# Mutations in a minibinder against a STAS domain-containing protein from Luteimicrobium

Target sequence: MHEQNNRTDPAGEPDGASVDVADELVGASIDEVSGVERDPGDVGVIVGSQRVRIVLAGEIDIDLEHDLRDAIGDAEDTGLPIEIDAHHVTFIDSSGVSFLAELASRANPPVRVLRAPPSMRFLLTVTRLDELVELVDVDPGLD

Starting binder sequence: SHLTPRELALELVRELPGAAREAKRKLRERLREHEREKGRPMTPKEAREMRDKLYFEEYQKFMIRKIRERAQ

Computed backbone of the complex, before any changes:
């Protein structure tokens, strides 16, 4: 009689002793294999006398959703023209662009986007948001 | 063809996540393939460069596809 060494236990057990290795390979390995090191995103708001500035830094993605929503709301609540300082953005994905699009679609006068890095400028071109915002290559200062 | 510039931009933004998902899928494939071939994971710098390359390529394909669709 062939003794089937049934190897289904590692796959069939939700997570006990034998699943420690299998579960970690599935969960932790996927996270580590997808393991682009994050440069955590950050967003701040600086209110000047004539403009309000949303300052972005690092990687702008869905993990920043709540902070972005709060910063955009705070900026809009001032009633001042809005600018976005993008000089320290290292990465932006489709979710980050979506928040910019919603802001840009509402803003009057058009949002100024300061010192956007090349990758961000490209994405603004891909989405044609570059036709809705004012791209500025210098920091004009906040007064 | 009757969309305002704002409506077109919002439509493109709404569709962009599909290209981003494809870039992310390809990145995961490349990270796994690299580990099998080299016996080590990519360094963080290598992974960021590959990510940036794959996102650029997928966004470029997306843009070209949308331009072609409007020309028809």
């Amino acid at each position: 009689m062939h003794e089937q060494n049934n190897r289904t236990d590692p796959a069939g057990e939700p997570d006990g002793a034998s699943v420690d290795v299998a579960d970690e390979l599935v969960g932790a390995s996927i996270d580590e294999v997808s393991g682009v090191e994050r440069d955590p995103g950050d967003v701040g708001v600086i209110v000047g006398s004539q403009r309000v500035r949303i300052v972005l830094a690092g990687e702008i993605d869905i993990d920043l959703e709540h902070d972005l929503r709060d910063a955009i709301g705070d900026a809009e609540d001032t009633g001042l023209p809005i600018e976005i300082d993008a000089h320290h953005v290292t990465f932006i994905d489709s979710s980050g662009v979506s928040f910019l699009a919603e802001l840009a679609s509402r803003a009057n006068p058009p949002v100024r986007v300061l010192r956007a890095p090349p990758s961000m400028r490209f994405l603004l071109t891909v989405t044609r948001l570059d036709e809705l915002v004012e791209l500025v290559d210098v920091d004009p200062g906040l007064d | 063809s009757h969309l305002t510039p704002r409506e077109l931009a919002l439509e493109l933004v709404r569709e962009l996540p599909g290209a981003a998902r494809e870039a992310k899928r390809k990145l995961r494939e490349r990270l796994r393939e690299h580990e099998r071939e080299k016996g080590r994971p990519m360094t963080p710098k290598e992974a960021r460069e590959m990510r940036d390359k794959l996102y650029f390529e997928e966004y470029q394909k997306f843009m070209i596809r949308k331009i072609r669709e409007r020309a028809q």

None of these binders was made or tested, and all structures and effects on binding are computed predictions.

## Helix 1 near target Thr127

The first variant combined two mutations in helix 1 of the binder, Leu8 to Asp and Leu12 to Val. In the starting design, Leu8 lay against target Arg128, and Leu12 touched both Thr127 and Arg128. The variant was expected to be a much weaker binder, and the starting design remained the incumbent. No reliable binding position emerged. Although Asp could in principle pair with an arginine, both new side chains were shorter than leucine and may have left the nonpolar stem of Arg128 uncovered. The effects of the two mutations could not be separated.

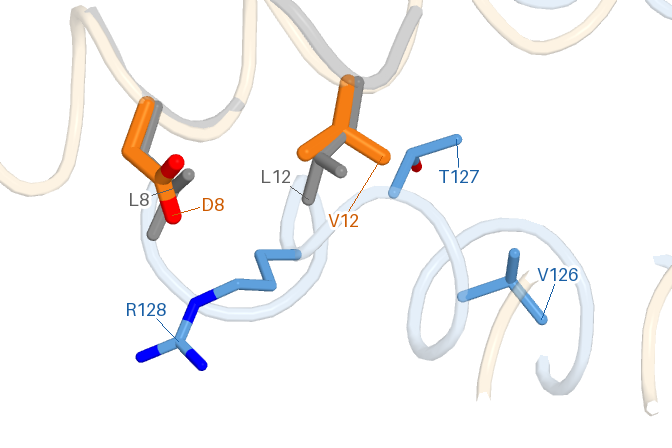
Leu8 to Asp and Leu12 to Val, overlaid on the earlier pose near target Val126, Thr127 and Arg128, with old side chains in gray, new ones in orange and target residues in blue. These views use one predicted model apiece and draw its polar contacts as dashes; the text follows the consensus of the predictions, so the two can differ.

Binder Val13 to Trp changed a residue that sat among target Val97, Ser98, Ala101, Thr127 and Leu129. A far weaker binder was predicted, and the variant could not be placed on the target with confidence. A site that enclosed valine so closely probably had no room for an indole ring.

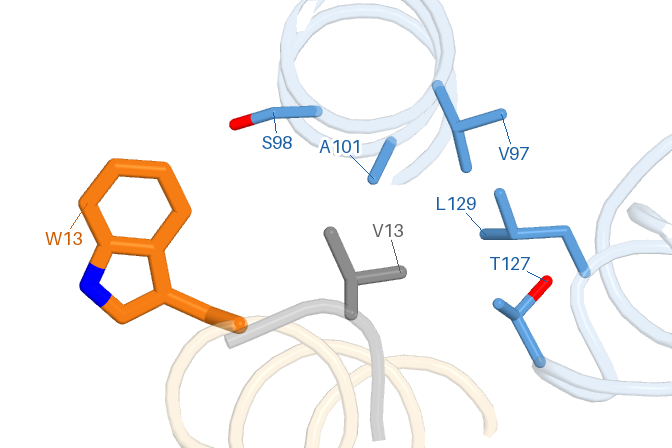
Val13 to Trp, overlaid on the earlier pose beside target Val97, Ser98, Ala101, Thr127 and Leu129.

## Helix 2 at target Val126 and Val36

In binder helix 2, Met63 to Lys replaced a side chain that rested on target Val126. This variant was expected to be a stronger binder and became the incumbent. Lys63 kept the contact with Val126, while the binder shifted and its Arg48 lost a salt bridge to target Glu37. The hydrocarbon part of lysine can cover a valine much as methionine does, with the charged tip left in water. A positive charge may also have suited this generally acidic target, but the contacts themselves did not explain the gain.

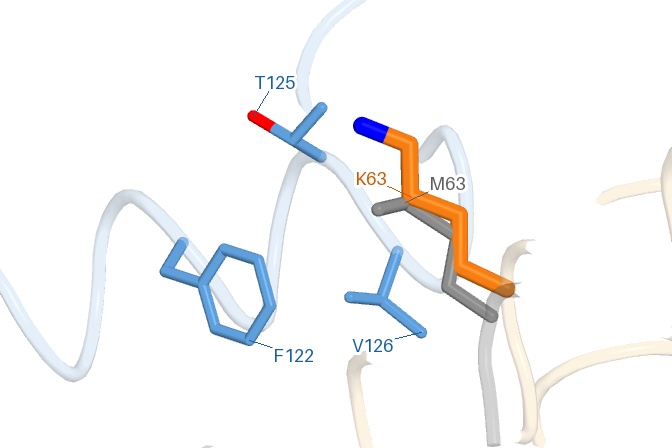
Met63 to Lys, shown with target Phe122, Thr125 and Val126.

With Lys63 carried forward, binder Ala47 was mutated to Pro. The alanine, near the start of helix 2, only grazed target Val36. The result was expected to bind much more weakly than the incumbent and had no dependable pose. Proline lacks the backbone hydrogen that a helix uses for hydrogen bonding, so distortion of helix 2 was a likelier cause than loss of the faint contact.

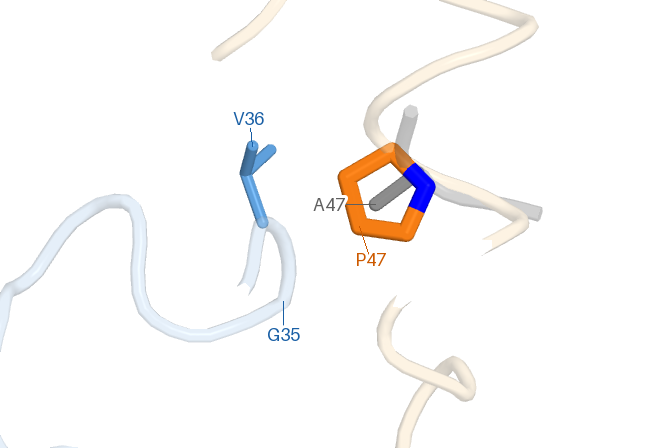
Ala47 to Pro, overlaid on the earlier pose next to target Gly35 and Val36.

## Positions along both helices

Binder Leu12, which lay across target Thr127 and Arg128, was next changed on its own, from Leu to Phe. The prediction was for a weaker binder, and the incumbent stood. Phe12 still touched the same target residues, so no lost contact accounted for the decline. The flat, rigid ring may have fitted this surface less well than the branched side chain of leucine.

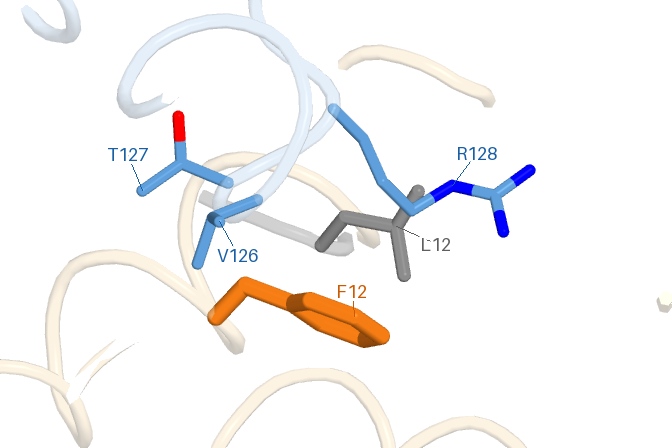
Leu12 to Phe, shown with target Val126, Thr127 and Arg128.

Farther along helix 1, binder Arg32 to Pro altered a residue that had no consistent contact with the target. The variant was expected to be a far weaker binder, and its placement was uncertain. With no interface contact to lose, the likely cause lay within the binder. A proline here could have kinked helix 1 and disturbed its alignment with helix 2.

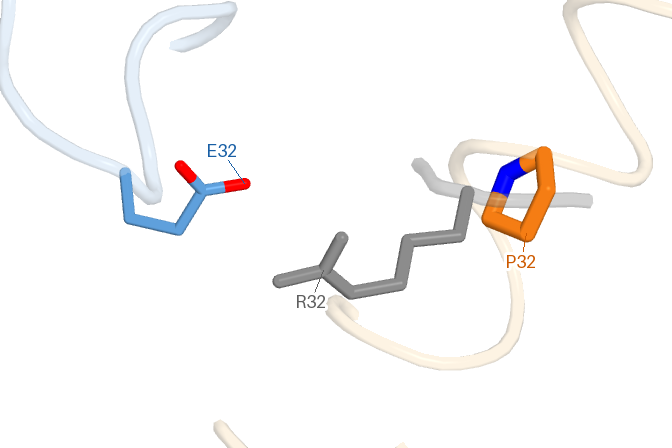
Arg32 to Pro, overlaid on the earlier pose near target Glu32.

Binder Phe62 to Tyr added a hydroxyl to a ring that leaned on target Val126. Much weaker binding was predicted, with no well-defined complex. The hydroxyl may have been forced into nonpolar surroundings, either against the target or between the binder's helices, where it would give up water without finding a hydrogen-bond partner.

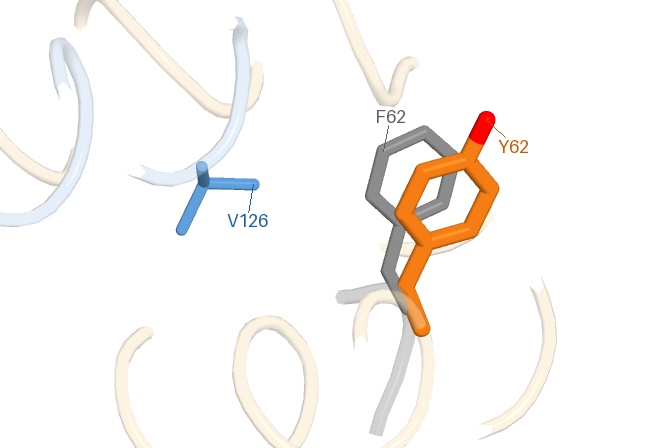
Phe62 to Tyr, overlaid on the earlier pose beside target Val126.

## Contacts with target Leu132, Phe91 and Arg128

In the incumbent, binder Ala9 was tucked against target Leu129 and Leu132. The mutation Ala9 to Arg gave a variant expected to be a much weaker binder. It did not settle into a trustworthy pose. Arginine was probably too long for the space, and it would also have brought a positive charge close to the leucines and to target Arg128.

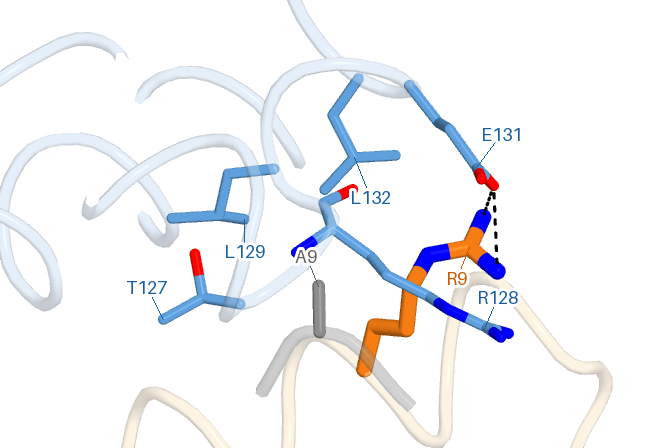
Ala9 to Arg, shown with target Thr127, Arg128, Leu129, Glu131 and Leu132.

The next variant carried two mutations in binder helix 2, Arg51 to Phe and Lys63 to Glu. Arg51 had formed a salt bridge with target Glu59 and lain against Phe91, while Lys63 had touched Val126. Together the mutations were predicted to make a far weaker binder, for which no reliable arrangement on the target was found. Phenylalanine could not replace the salt bridge, and glutamate reversed the charge at position 63, leaving the binder more negative against an acidic target. Either mutation, or both, could have been responsible.

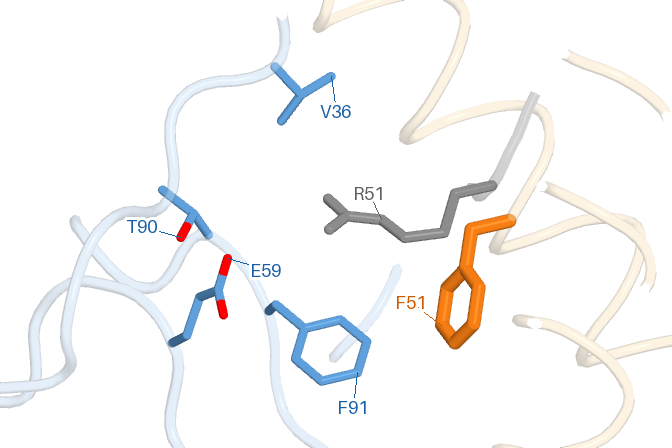
Arg51 to Phe, shown with target Val36, Glu59, Thr90 and Phe91.

Binder Leu8 to Tyr and Leu12 to Ala were then made together, again replacing the leucines that covered target Arg128 and, in the case of Leu12, Thr127. This pair was expected to yield a much weaker binder, and the pose was uncertain. Alanine would have removed most of the nonpolar surface at position 12, and tyrosine at position 8 may have fitted poorly or simply failed to compensate. Position 8 was never changed alone, so its own requirements remained unclear.

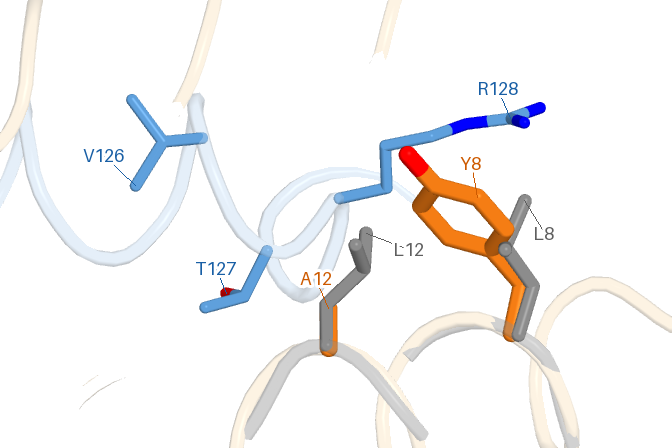
Leu8 to Tyr and Leu12 to Ala, shown with target Val126, Thr127 and Arg128.

## The face of helix 1 from position 9 to position 20

Binder Ala9 to Val modestly enlarged the side chain that met target Leu129 and Leu132. A much weaker binder was expected. Val9 kept those contacts and also reached Arg128, but the binder shifted and its Val13 lost touch with target Leu129. The branched side chain may have wedged helix 1 out of its close fit, and valine is also less favorable in a helix than alanine. An added contact was therefore no guarantee of a better design.

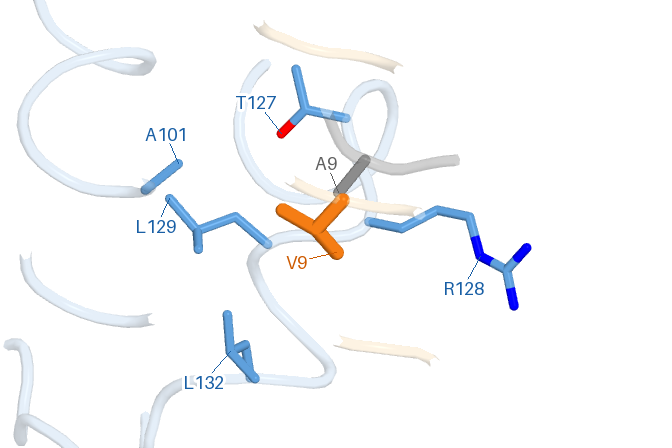
Ala9 to Val, shown with target Ala101, Thr127, Arg128, Leu129 and Leu132.

Binder Val13 to Ile added a single carbon to the residue surrounded by target Val97, Ser98, Ala101, Thr127 and Leu129. This variant was predicted to be a far weaker binder than the incumbent. Ile13 retained its other neighbors but no longer met Val97. The pose moved, binder Leu10 came away from target Ala101, and binder Tyr59 gained a hydrogen bond to the backbone of target Ser94, which evidently did not make up the difference. Together with the tryptophan result, this suggested that the site had little room for anything larger than valine.

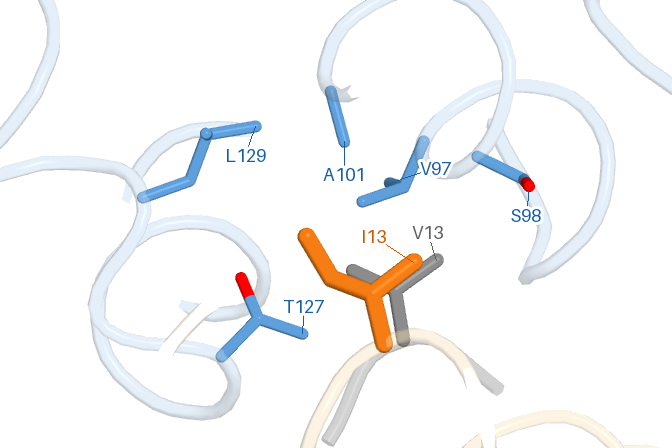
Val13 to Ile, shown with target Val97, Ser98, Ala101, Thr127 and Leu129.

Binder Ala9 to Phe put an aromatic ring where the methyl group had touched target Leu129 and Leu132. The variant was expected to bind far more weakly, and no convincing pose was obtained. A hydrophobic ring might suit leucine neighbors chemically, but Arg, Val and Phe had now all fared badly here. Size was the simplest shared explanation.

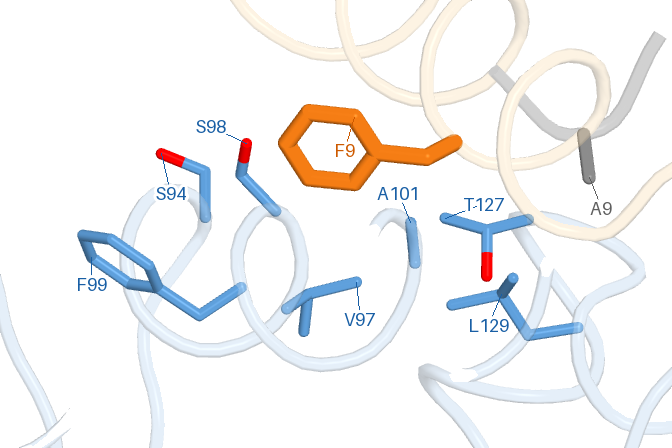
Ala9 to Phe, overlaid on the earlier pose among target residues including Val97, Ser98, Ala101, Thr127 and Leu129.

Another variant paired binder Ala9 to Ser with Ala20 to Glu. Ala9 had lain against target Leu129 and Leu132, whereas Ala20 had only brushed target Ser94. The combination was expected to be a stronger binder, and it became the incumbent with Ser9, Glu20 and Lys63 all carried forward.

Ser9 stayed against Leu132 and formed a hydrogen bond to the backbone of target Thr127. Glu20 reached target Asp93 and Ser94 and made hydrogen bonds to both the backbone and the side chain of Ser94. The binder shifted, and neither Ser9 nor Val13 now touched target Leu129. Serine was probably small enough for the tight space while offering a polar group to the target's backbone. Glu20 lay close to the like charge of Asp93, a cost that the new hydrogen bonds may have outweighed. Neither mutation was tried alone, so the gain belonged to the pair.

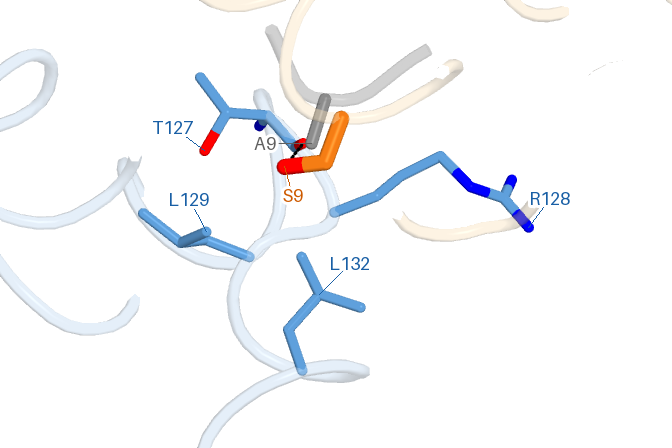
Ala9 to Ser, shown with target Thr127, Arg128, Leu129 and Leu132.

## The C-terminal parts of the two helices

Binder Leu31 to Arg was made on this new incumbent. Leu31 had touched target Val33 in the starting design but by now had no regular contact with the target. Predicted binding was about the same, and the mutation was not kept. Arg31 also made no lasting contact, which probably explained why so large a change in chemistry mattered so little.

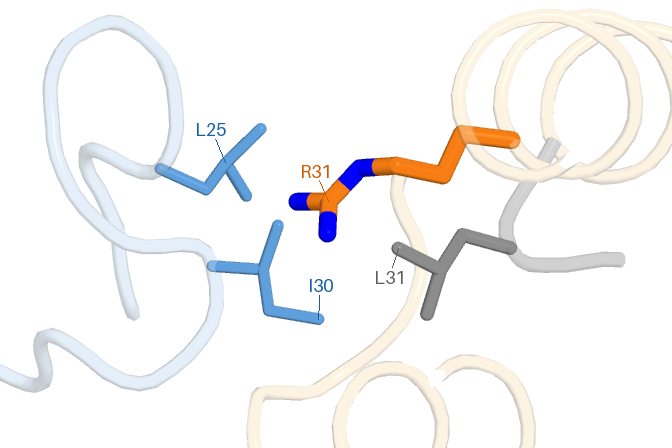
Leu31 to Arg, shown with target Leu25 and Ile30.

At the end of helix 2, binder Ala71 to Gly removed a methyl group that did not engage the target. The variant was expected to be neither a stronger nor a weaker binder, and the incumbent was retained. The pose shifted, but Gly71 likewise stayed clear of the target. Glycine tends to loosen a helix, which presumably cost little so close to the end of the chain.

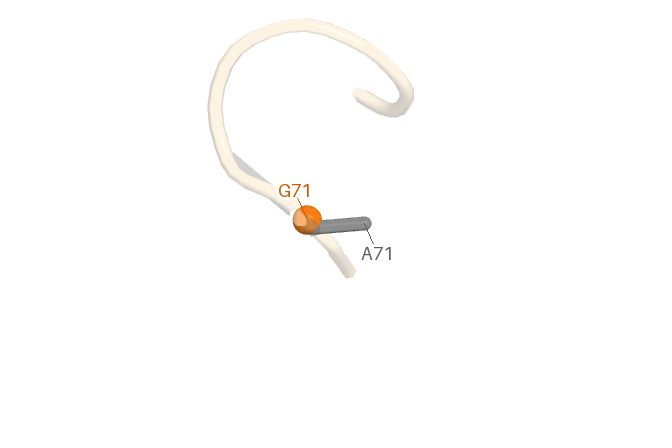
Ala71 to Gly, with the earlier binder overlaid on the new pose and no target residue near enough to be drawn.

Binder Arg32 to Ala shortened a helix 1 side chain that had no stable partner on the target. Binding was expected to be essentially unchanged, so Arg32 stayed. Ala32 made no regular contact either, although the binder moved. The arginine side chain thus appeared dispensable, supporting the inference that proline at this position had harmed the helical backbone.

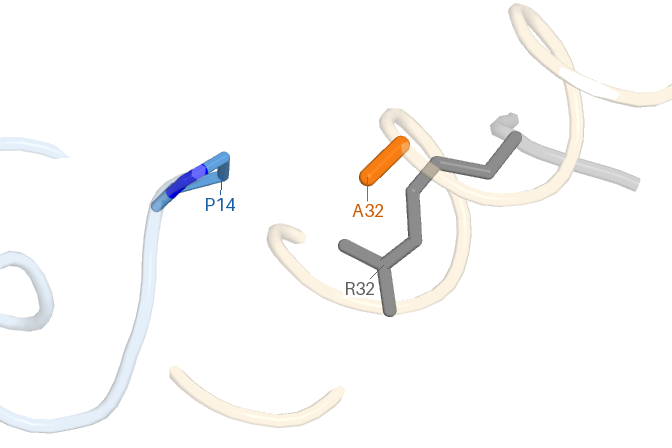
Arg32 to Ala, shown with target Pro14.

Binder Ile64 to Glu introduced a charge at a helix 2 position that made no sustained contact with the target. An equally strong binder, or nearly so, was predicted, and the incumbent was left in place. Glu64 also stayed out of the interface. Unlike its neighbors Phe62 and Lys63, this residue probably pointed away from the target, where water could accommodate the charge.

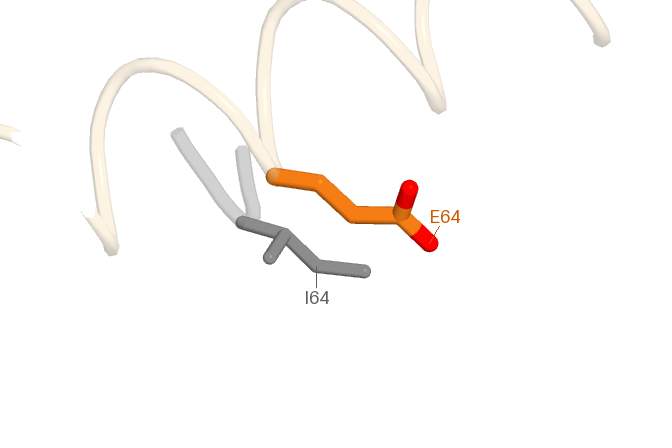
Ile64 to Glu, with no target residue near enough to be drawn.

## The resulting complex

The best design overall carried Ala9 to Ser, Ala20 to Glu and Met63 to Lys. It was expected to be a much stronger binder than the starting design, and its interface was predicted with confidence.

Final binder sequence: SHLTPRELSLELVRELPGAEREAKRKLRERLREHEREKGRPMTPKEAREMRDKLYFEEYQKFKIRKIRERAQ

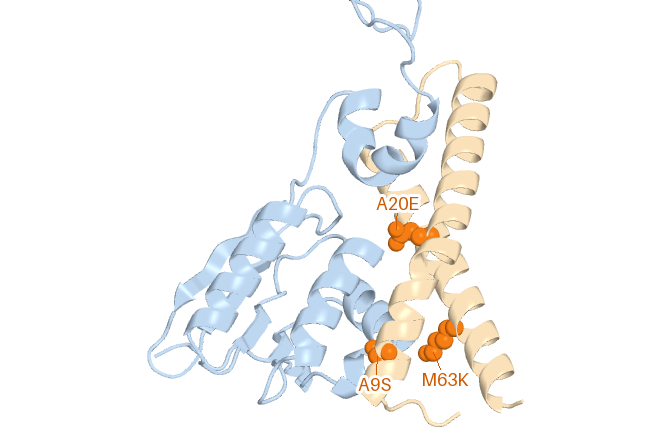
The whole final complex, with the target in pale blue, the binder in pale orange and the side chains that differ from the start as orange spheres.

## What the target wants from a binder

The predictions favored a closely fitted helix 1, with a small residue at binder position 9 (Ala, or Ser in combination with Glu20) and valine at position 13, against target Ser98, Ala101 and Thr127. Leucines at binder positions 8 and 12 covered target Arg128, with Leu12 also on Thr127, and no tested replacement matched them. Binder Glu20 supplied hydrogen bonds to target Ser94.

On helix 2, the predictions favored Phe62 and Lys63 against target Val126. They were also consistent with keeping Arg51 for its salt bridge to target Glu59 and its contact with Phe91, although it was never mutated alone. Binder Arg6, Leu10, Leu16 and Pro17, along with the aromatic Tyr55, Phe56 and Tyr59 over target Phe91, Phe122 and Leu123, formed much of the remaining interface but were not varied.

The changes to avoid, according to the predictions, were added bulk at binder positions 9 and 13, a phenylalanine at 12, a hydroxyl on the ring at 62, proline within either helix, and the joint loss of the positive charges at 51 and 63. Positions 31, 32, 64 and 71 accepted the non-proline substitutions tried but offered no predicted gain in binding.